The target is an SRPBCC domain-containing protein from Streptomycetaceae: MSTDRPVVAPQPRRNADGTTTVTTLDAGDVRLVCPDWCIVQHGYRYPPARAEITHCGDPEWALVDTPESGPTSLVEVGLVQWPFSTRSQVLLEVQTDDGRKEVGPTGARRFAAALRKHADHIDTMAAKLEAIRAGEGR

The starting design is a 91-residue minibinder: SELYQKFRRLLRKYGAYGLAGVLDAAIEMLERGVSPRDVREVLERAARSADGALRSALRTVADVLEATEGLPSDEVIKVLAKYAEAVRRSR

In silico complex, binder last:
């Protein structure tokens, strides 16, 4: 009589020292030291290649809620790291409708500066719109 | 768009920016009722801004979805799972 155990979604092994063991496609079992900011459980349906394993932080996003459209996401950011890549430094993943980029601290600051500049411009245009509407109502 | 944002969040949830993560995210979208055509479109959009192993994975899964165009979602999921198994065996 065969015993047919339930198939459980692939679960990583949690080790007593706080590390996590993951079975990979190409390198057997690897041990992950998850940084404090990583929220990934590293549970996979299919074993990942070692190089594709990624630590990801909590996503944070800017939402815009206007009378015309309700809440929509303008940009989403989160920390990422490929611990087994040659570029293993922690990066910031920046996601927009245009696409996705991973940046270091200088790139993140430049992105923030661009956002601040455009926020000021939008405020200027809102004031202009108010003036236009006030002139129309006279 | 909403589907593209959902895919990005699924990819982050699985934490594998490569074939395993793309398969996991694509299959979950199909299981949740997203059509294979819409999943393919999202993968192709994501590939335009990706590089390296992630871009290759996105294109590969999009190609499988193209090759299975017209099949119902449950059959597409079986094809994707079989592809994943074949890749695992070839290592």
């Amino acid at each position: 009589m065969s015993t047919d155990r339930p198939v459980v979604a692939p679960q990583p092994r949690r080790n007593a020292d706080g590390t996590t063991t993951v079975t990979t496609l190409d390198a057997g079992d690897v041990r992950l030291v998850c940084p404090d900011w990583c929220i990934v459980q590293h549970g996979y349906r299919y074993p990942p290649a070692r190089a594709e394993i990624t630590h990801c932080g909590d996503p944070e996003w800017a939402l815009v809620d206007t009378p015309e459209s309700g809440p929509t996401s303008l940009v989403e950011v989160g920390l990422v790291q490929w611990p087994f890549s040659t570029r293993s430094q922690v990066l910031l993943e920046v996601q927009t409708d245009d696409g996705r980029k991973e940046v270091g601290p200088t790139g993140a600051r430049r992105f923030a500066a661009a956002l601040r500049k455009h926020a000021d411009h939008i405020d200027t245009m809102a004031a202009k719109l108010e003036a236009i509407r006030a002139g129309e109502g006279r | 768009s909403e589907l593209y944002q959902k895919f990005r969040r699924l990819l982050r949830k699985y934490g594998a920016y490569g074939l395993a993560g793309v398969l996991d995210a694509a299959i979950e979208m199909l299981e949740r009722g997203v059509s294979p055509r819409d999943v393919r479109e999202v993968l192709e959009r994501a590939a335009r801004s990706a590089d390296g192993a992630l871009r290759s994975a996105l294109r590969t899964v999009a190609d499988v979805l193209e090759a299975t165009e017209g099949l119902p979602s449950d059959e597409v999921i079986k094809v994707l799972a079989k592809y994943a198994e074949a890749v695992r065996r070839s290592r």

The site combines strands and loops. The binder's first helix meets target strand residues E76, E93 and Q95, the loop after it runs along target E52 and T54, and its second helix lies against the target loop carrying R45 and Y46. Helix 3 reaches target D97, and helix 5 reaches target L25 and Y46. All structures and shifts in binding here come from computation, not from measurement.

The first candidate is Y17H+G18P+A67S. In the binder's loop, Y17 rests against target T54, C56, W82 and R100 and hydrogen-bonds to E93, while G18 grazes target E52. Binder A67, in helix 4, has no lasting contact. My guess from the prediction is that the trio greatly weakens binding. No reliable bound arrangement emerges. Losing the tyrosine or stiffening the loop with proline could be responsible, but the effects cannot be separated.

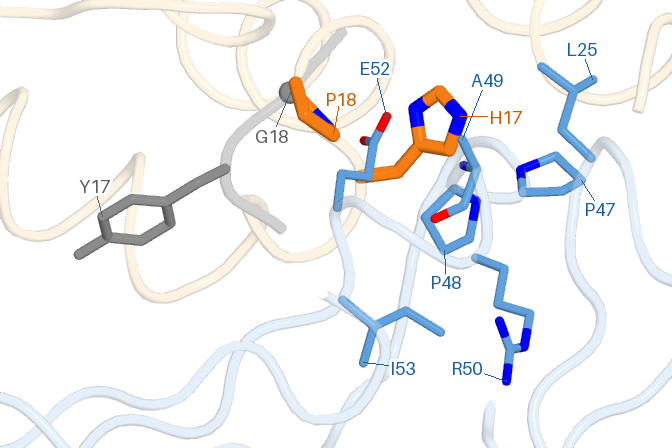
Y17H+G18P laid onto the earlier design's pose near target P48, E52 and I53, with old side chains gray, new ones orange and target residues blue. Here and below, any dashes link polar atoms that lie close in one sampled model; some don't hold up in repeat predictions, and the text doesn't count them.

K13Q+Y17R+G18N alters the same loop positions along with binder K13, which brushes target V40 from helix 1. When it comes to this combination, predicted binding gets much worse. The binder cannot be placed on the target with any certainty. The loop is again a suspect, though no single change can be blamed.

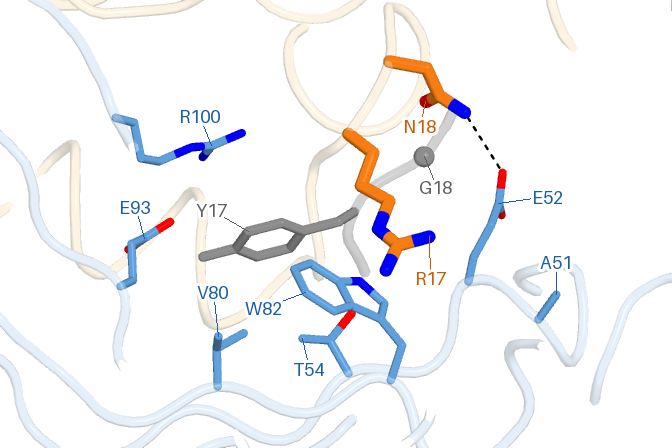
Y17R+G18N beside target E52, T54, W82, E93 and R100.

I27Y replaces a helix 2 isoleucine that leans on target Y46. It appears to improve binding in the model, and this candidate becomes the best design so far. The tyrosine lies against target R45, and binder R12 gains a hydrogen bond to the backbone of target L79. A broad ring probably suits the arginine's long chain and flat, charged tip.

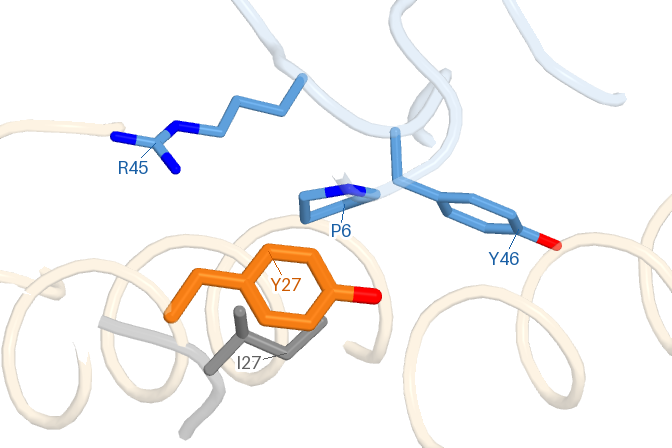
I27Y with target P6, R45 and Y46.

Y17H now comes alone, removing the phenol that sits among target T54, W82 and R100 and bonds to E93. I expect from the model that it weakens binding. Histidine keeps the backbone pairing with target E52 and finds a hydrogen bond to T54, but loses E93 and R100. The smaller ring seems too short to span this patch.

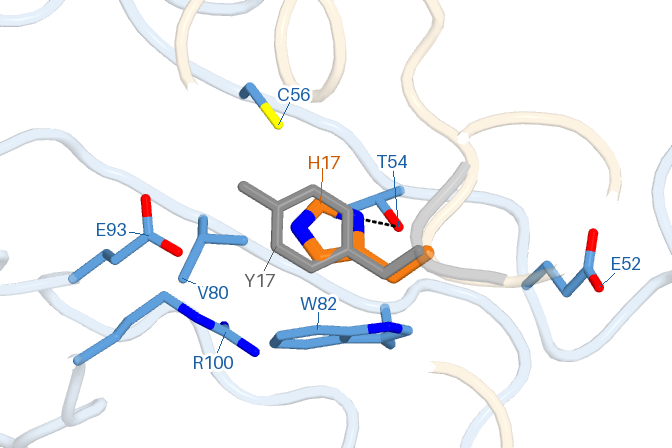
Y17H among target E52, T54, W82, E93 and R100.

Y27A strips away the ring lying on target R45. Here, computed binding gets worse. Alanine still touches that arginine, but presumably covers less of it, and binder R12 loses its contacts with target G78 and L79. The tyrosine stays.

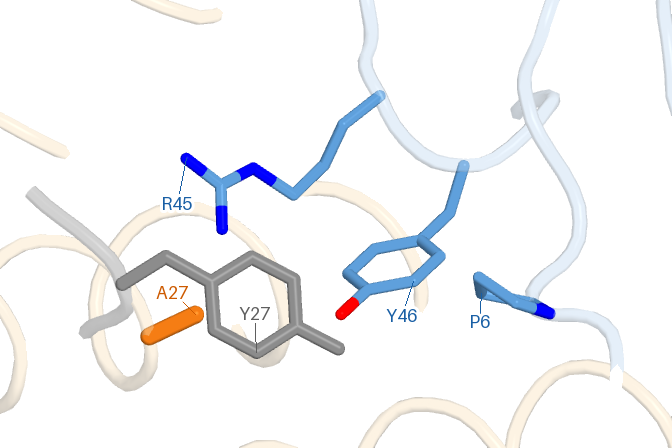
Y27A near target P6, R45 and Y46.

E31Y, a turn further along helix 2, replaces a glutamate that forms a salt bridge with target R45. It appears to impair predicted binding severely. The new tyrosine finds no stable partner, which suggests that this position serves the arginine through its negative charge and that a ring is no substitute.

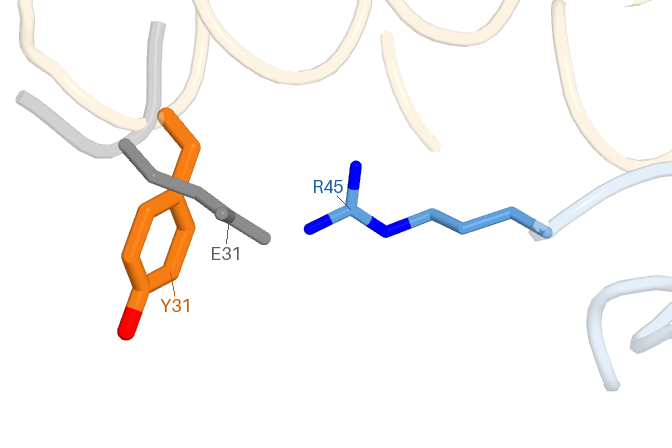
E31Y and target R45.

Y17W puts a larger aromatic in place of the loop tyrosine bonded to target E93. My reading of the prediction is that it weakens binding. Tryptophan touches target T54, C56, W82 and R100, yet makes no bond to E93. Histidine lacks that bond too, so the tyrosine's hydroxyl likely supplies something that ring surface alone does not.

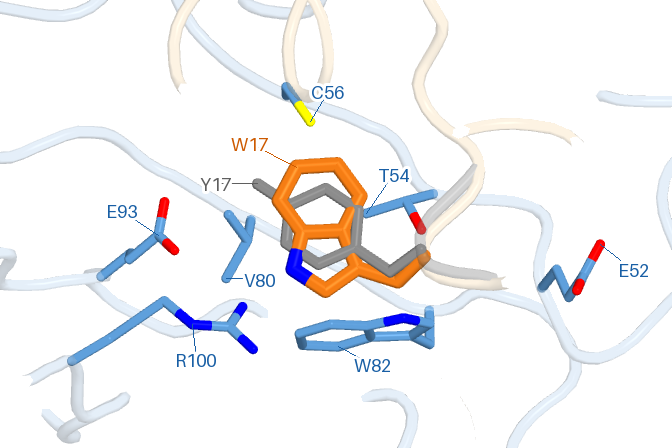
Y17W among target T54, C56, W82, E93 and R100.

G15H adds a side chain to a loop glycine whose backbone hydrogen-bonds to target Y44 and T54. With this change, modelled binding gets far worse. There is no trustworthy complex to inspect, but backbones that approach so closely may leave no room for histidine, or may need a bend that glycine adopts most easily.

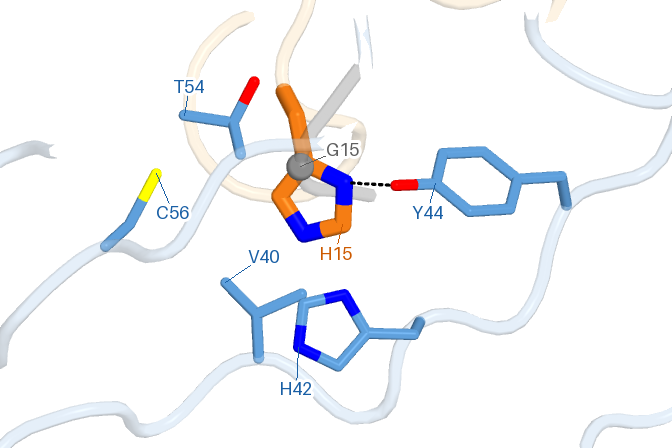
G15H near target V40, H42, Y44, T54 and C56.

A84D changes a helix 5 alanine that nestles against target Y46 and bonds to it through the binder's backbone. It appears to impair computed binding greatly. Aspartate holds neither contact, probably because a carboxylate is costly to shield from water beside an aromatic ring.

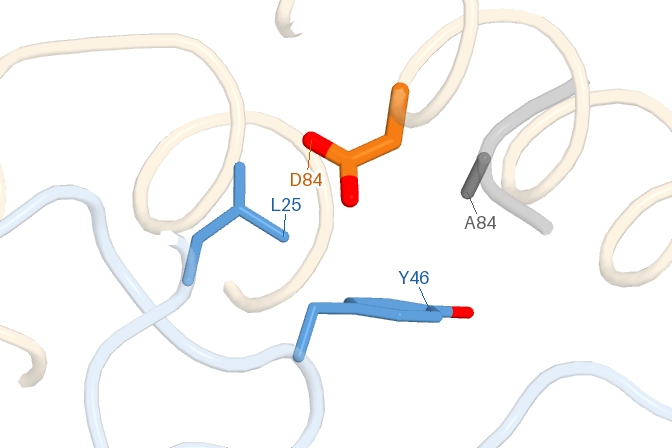
A84D with target L25 and Y46.

R45M concerns the binder's own R45, in helix 3, which makes a salt bridge with target D97 and a hydrogen bond to its backbone. My guess from the model is that binding stays about the same, and the change is not kept. Methionine only skims target D97, while binder Y4 picks up packing and a hydrogen bond with target Q95, which may offset the loss.

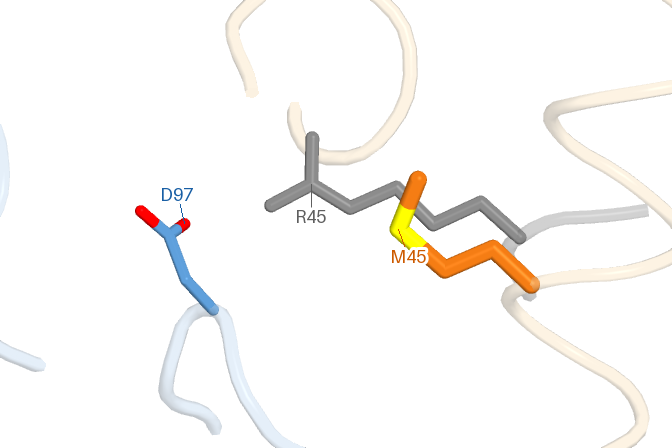
R45M in the binder, beside target D97.

Y4L+R8L+R45H changes helices 1 and 3 together. Beforehand, binder Y4 and R45 contact target D97, and binder R8 hydrogen-bonds to target Q95. When it comes to this set, predicted binding gets better, and all three changes are carried forward. L4 settles against target D98, L8 lies on target G99 and R100, and H45 hydrogen-bonds to target D98. Binder S1 also pairs backbone to backbone with target D97, although binder R12 lets go of target L79. The leucines may fit this stretch more snugly, but this candidate cannot apportion the credit.

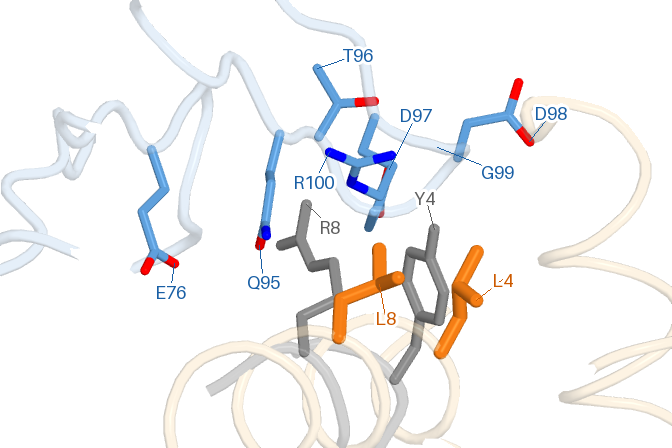
Y4L+R8L along target Q95, D97, D98, G99 and R100.

K82Y replaces a helix 5 lysine in glancing contact with target D4. It appears to have essentially no effect on modelled binding and is left behind. The tyrosine makes no persistent contact, so the position probably lies too near the rim for a ring to help.

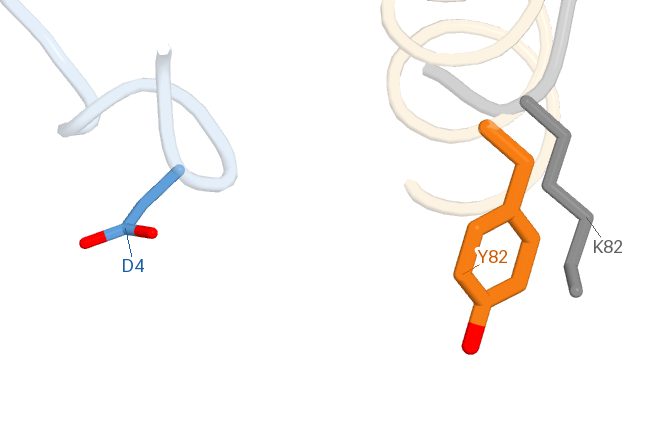
K82Y and target D4.

A20N enlarges a helix 2 alanine tucked against target Y46 and P48, with its backbone bonded to target E52. I expect from the computation that it sharply weakens binding. Asparagine keeps those contacts, and binder G21 even adds a backbone hydrogen bond to target E52, so the contacts do not explain the result. Crowding or a buried polar amide is a possibility.

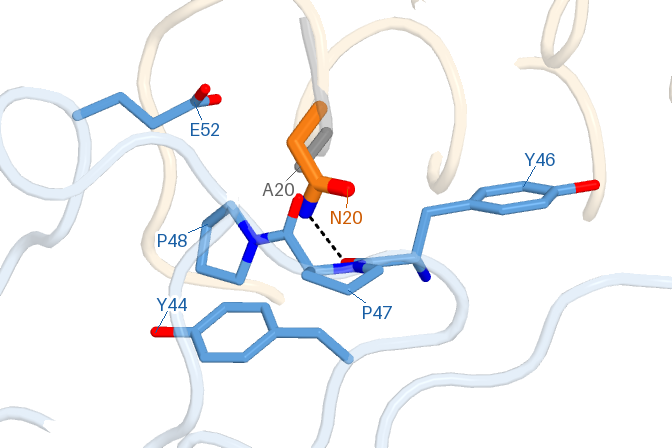
A20N among target Y44, Y46, P47, P48 and E52.

H45R restores the binder's original arginine in place of the histidine bonded to target D98. With this reversal, predicted binding stays about where it was, so H45 remains. Arginine bonds to the backbone of target D97 instead. The position seems tolerant, and the earlier gain more likely comes from one or both leucines.

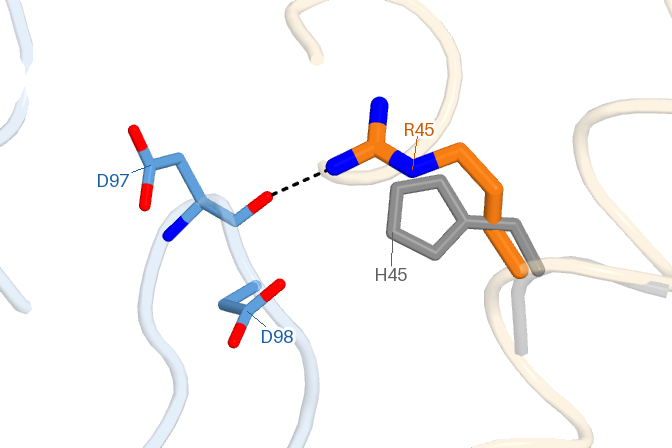
H45R beside target D97 and D98.

L19F, at the start of helix 2, changes a leucine that engages the target only through a backbone hydrogen bond to E52. It appears to improve computed binding, and it joins the best design so far. Phenylalanine keeps that bond and reaches target Y46. Elsewhere, binder Y14 meets target R45, binder A81 meets target R5, and the backbone of binder A84 bonds to target Y46. The ring plausibly fills space beside that tyrosine and helps the surrounding helices settle.

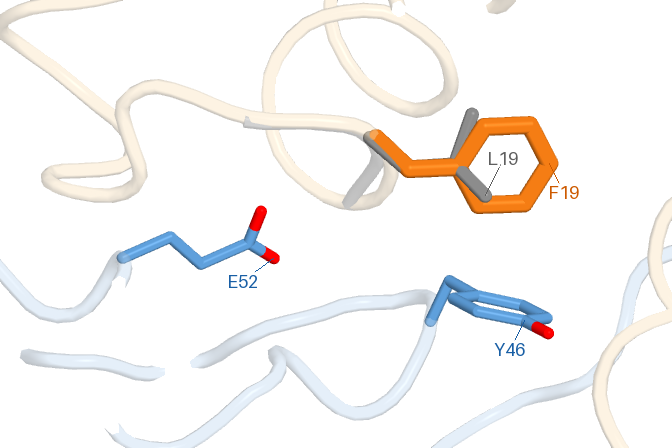
L19F with target Y46 and E52.

L23V shortens a helix 2 leucine that presses on target Y46. My reading of the model is that it weakens binding a great deal. Valine loses steady contact, binder D24 loses its bond to the backbone of target Y46, and the contacts of binder Y14 and A81 disappear. A new salt bridge from binder K82 to target D4 does not make up the difference. Leucine's reach probably matters, and valine is also less comfortable in a helix.

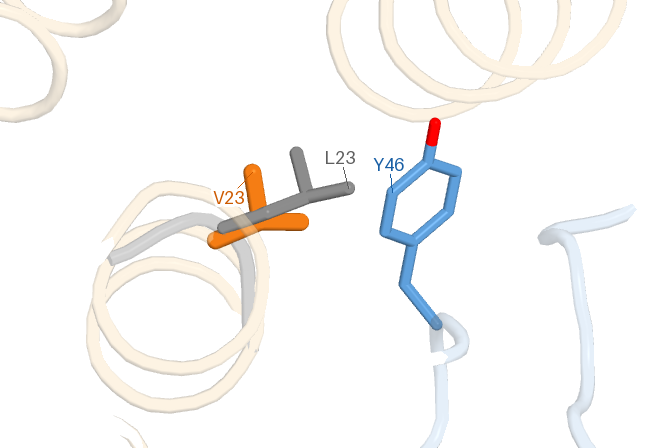
L23V beside target Y46.

A84I puts a bulky hydrophobic residue in place of the helix 5 alanine against target Y46. In this case, predicted binding gets much worse. Isoleucine does not hold the contact, and binder F19 and D24 lose their links to that tyrosine as well. Since aspartate also fares badly here, the likeliest shared cause is lack of room.

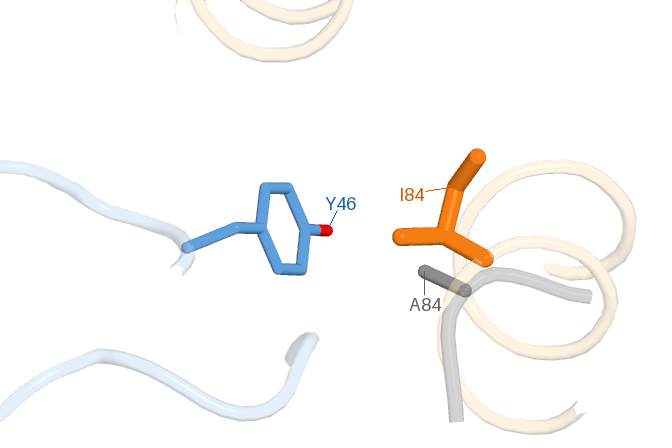
A84I beside target Y46.

S1K changes the binder's first residue, whose backbone pairs with that of target D97. It appears to impair binding in the prediction. Lysine only brushes the aspartate despite their opposite charges, and binder A81 slips off target R5. A mobile charge at the chain's end seems a poor trade for a well-placed backbone bond.

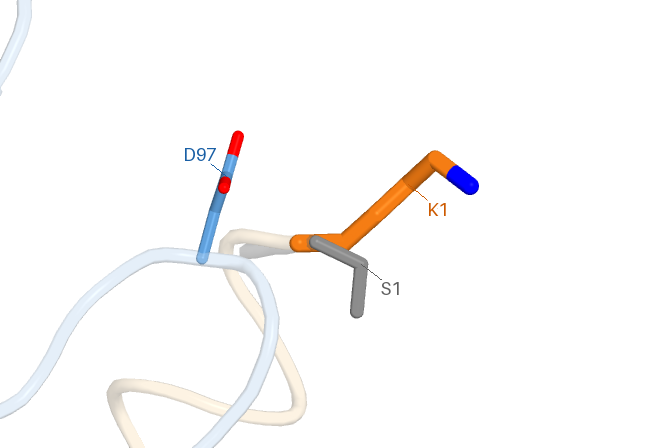
S1K near target D97.

The best design overall carries Y4L+R8L+L19F+I27Y+R45H and is predicted to bind far better than the starting design: SELLQKFLRLLRKYGAYGFAGVLDAAYEMLERGVSPRDVREVLEHAARSADGALRSALRTVADVLEATEGLPSDEVIKVLAKYAEAVRRSR

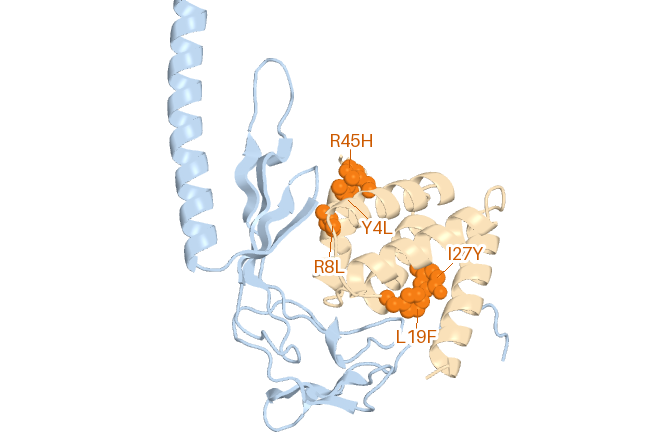
The whole final complex, with the target pale blue, the binder pale orange and side chains that differ from the start as orange spheres.

The predictions favor a binder that fits closely around target R45 and Y46. Around the tyrosine, they favor phenylalanine at binder position 19, leucine at 23 and small alanines at 20 and 84. Beside the arginine, they favor an aromatic ring at binder position 27 and a negative charge at 31. In the binder's loop, they favor G15 for a close backbone approach to target T54, and Y17 for packing combined with a hydrogen bond to target E93.

Near target D97 to R100, the preference is for leucines at binder positions 4 and 8, tested only together, and for keeping S1. Binder R9 and R12 form salt bridges with target E76 and E93 in both the starting and final designs, though no change tests them. Binder positions 45 and 82 tolerate the replacements tried. The changes to avoid, by these predictions, are added bulk at binder positions 15, 20 or 84, shorter side chains at 23 or 27, loss of the acid at 31, and replacement of the tyrosine at 17.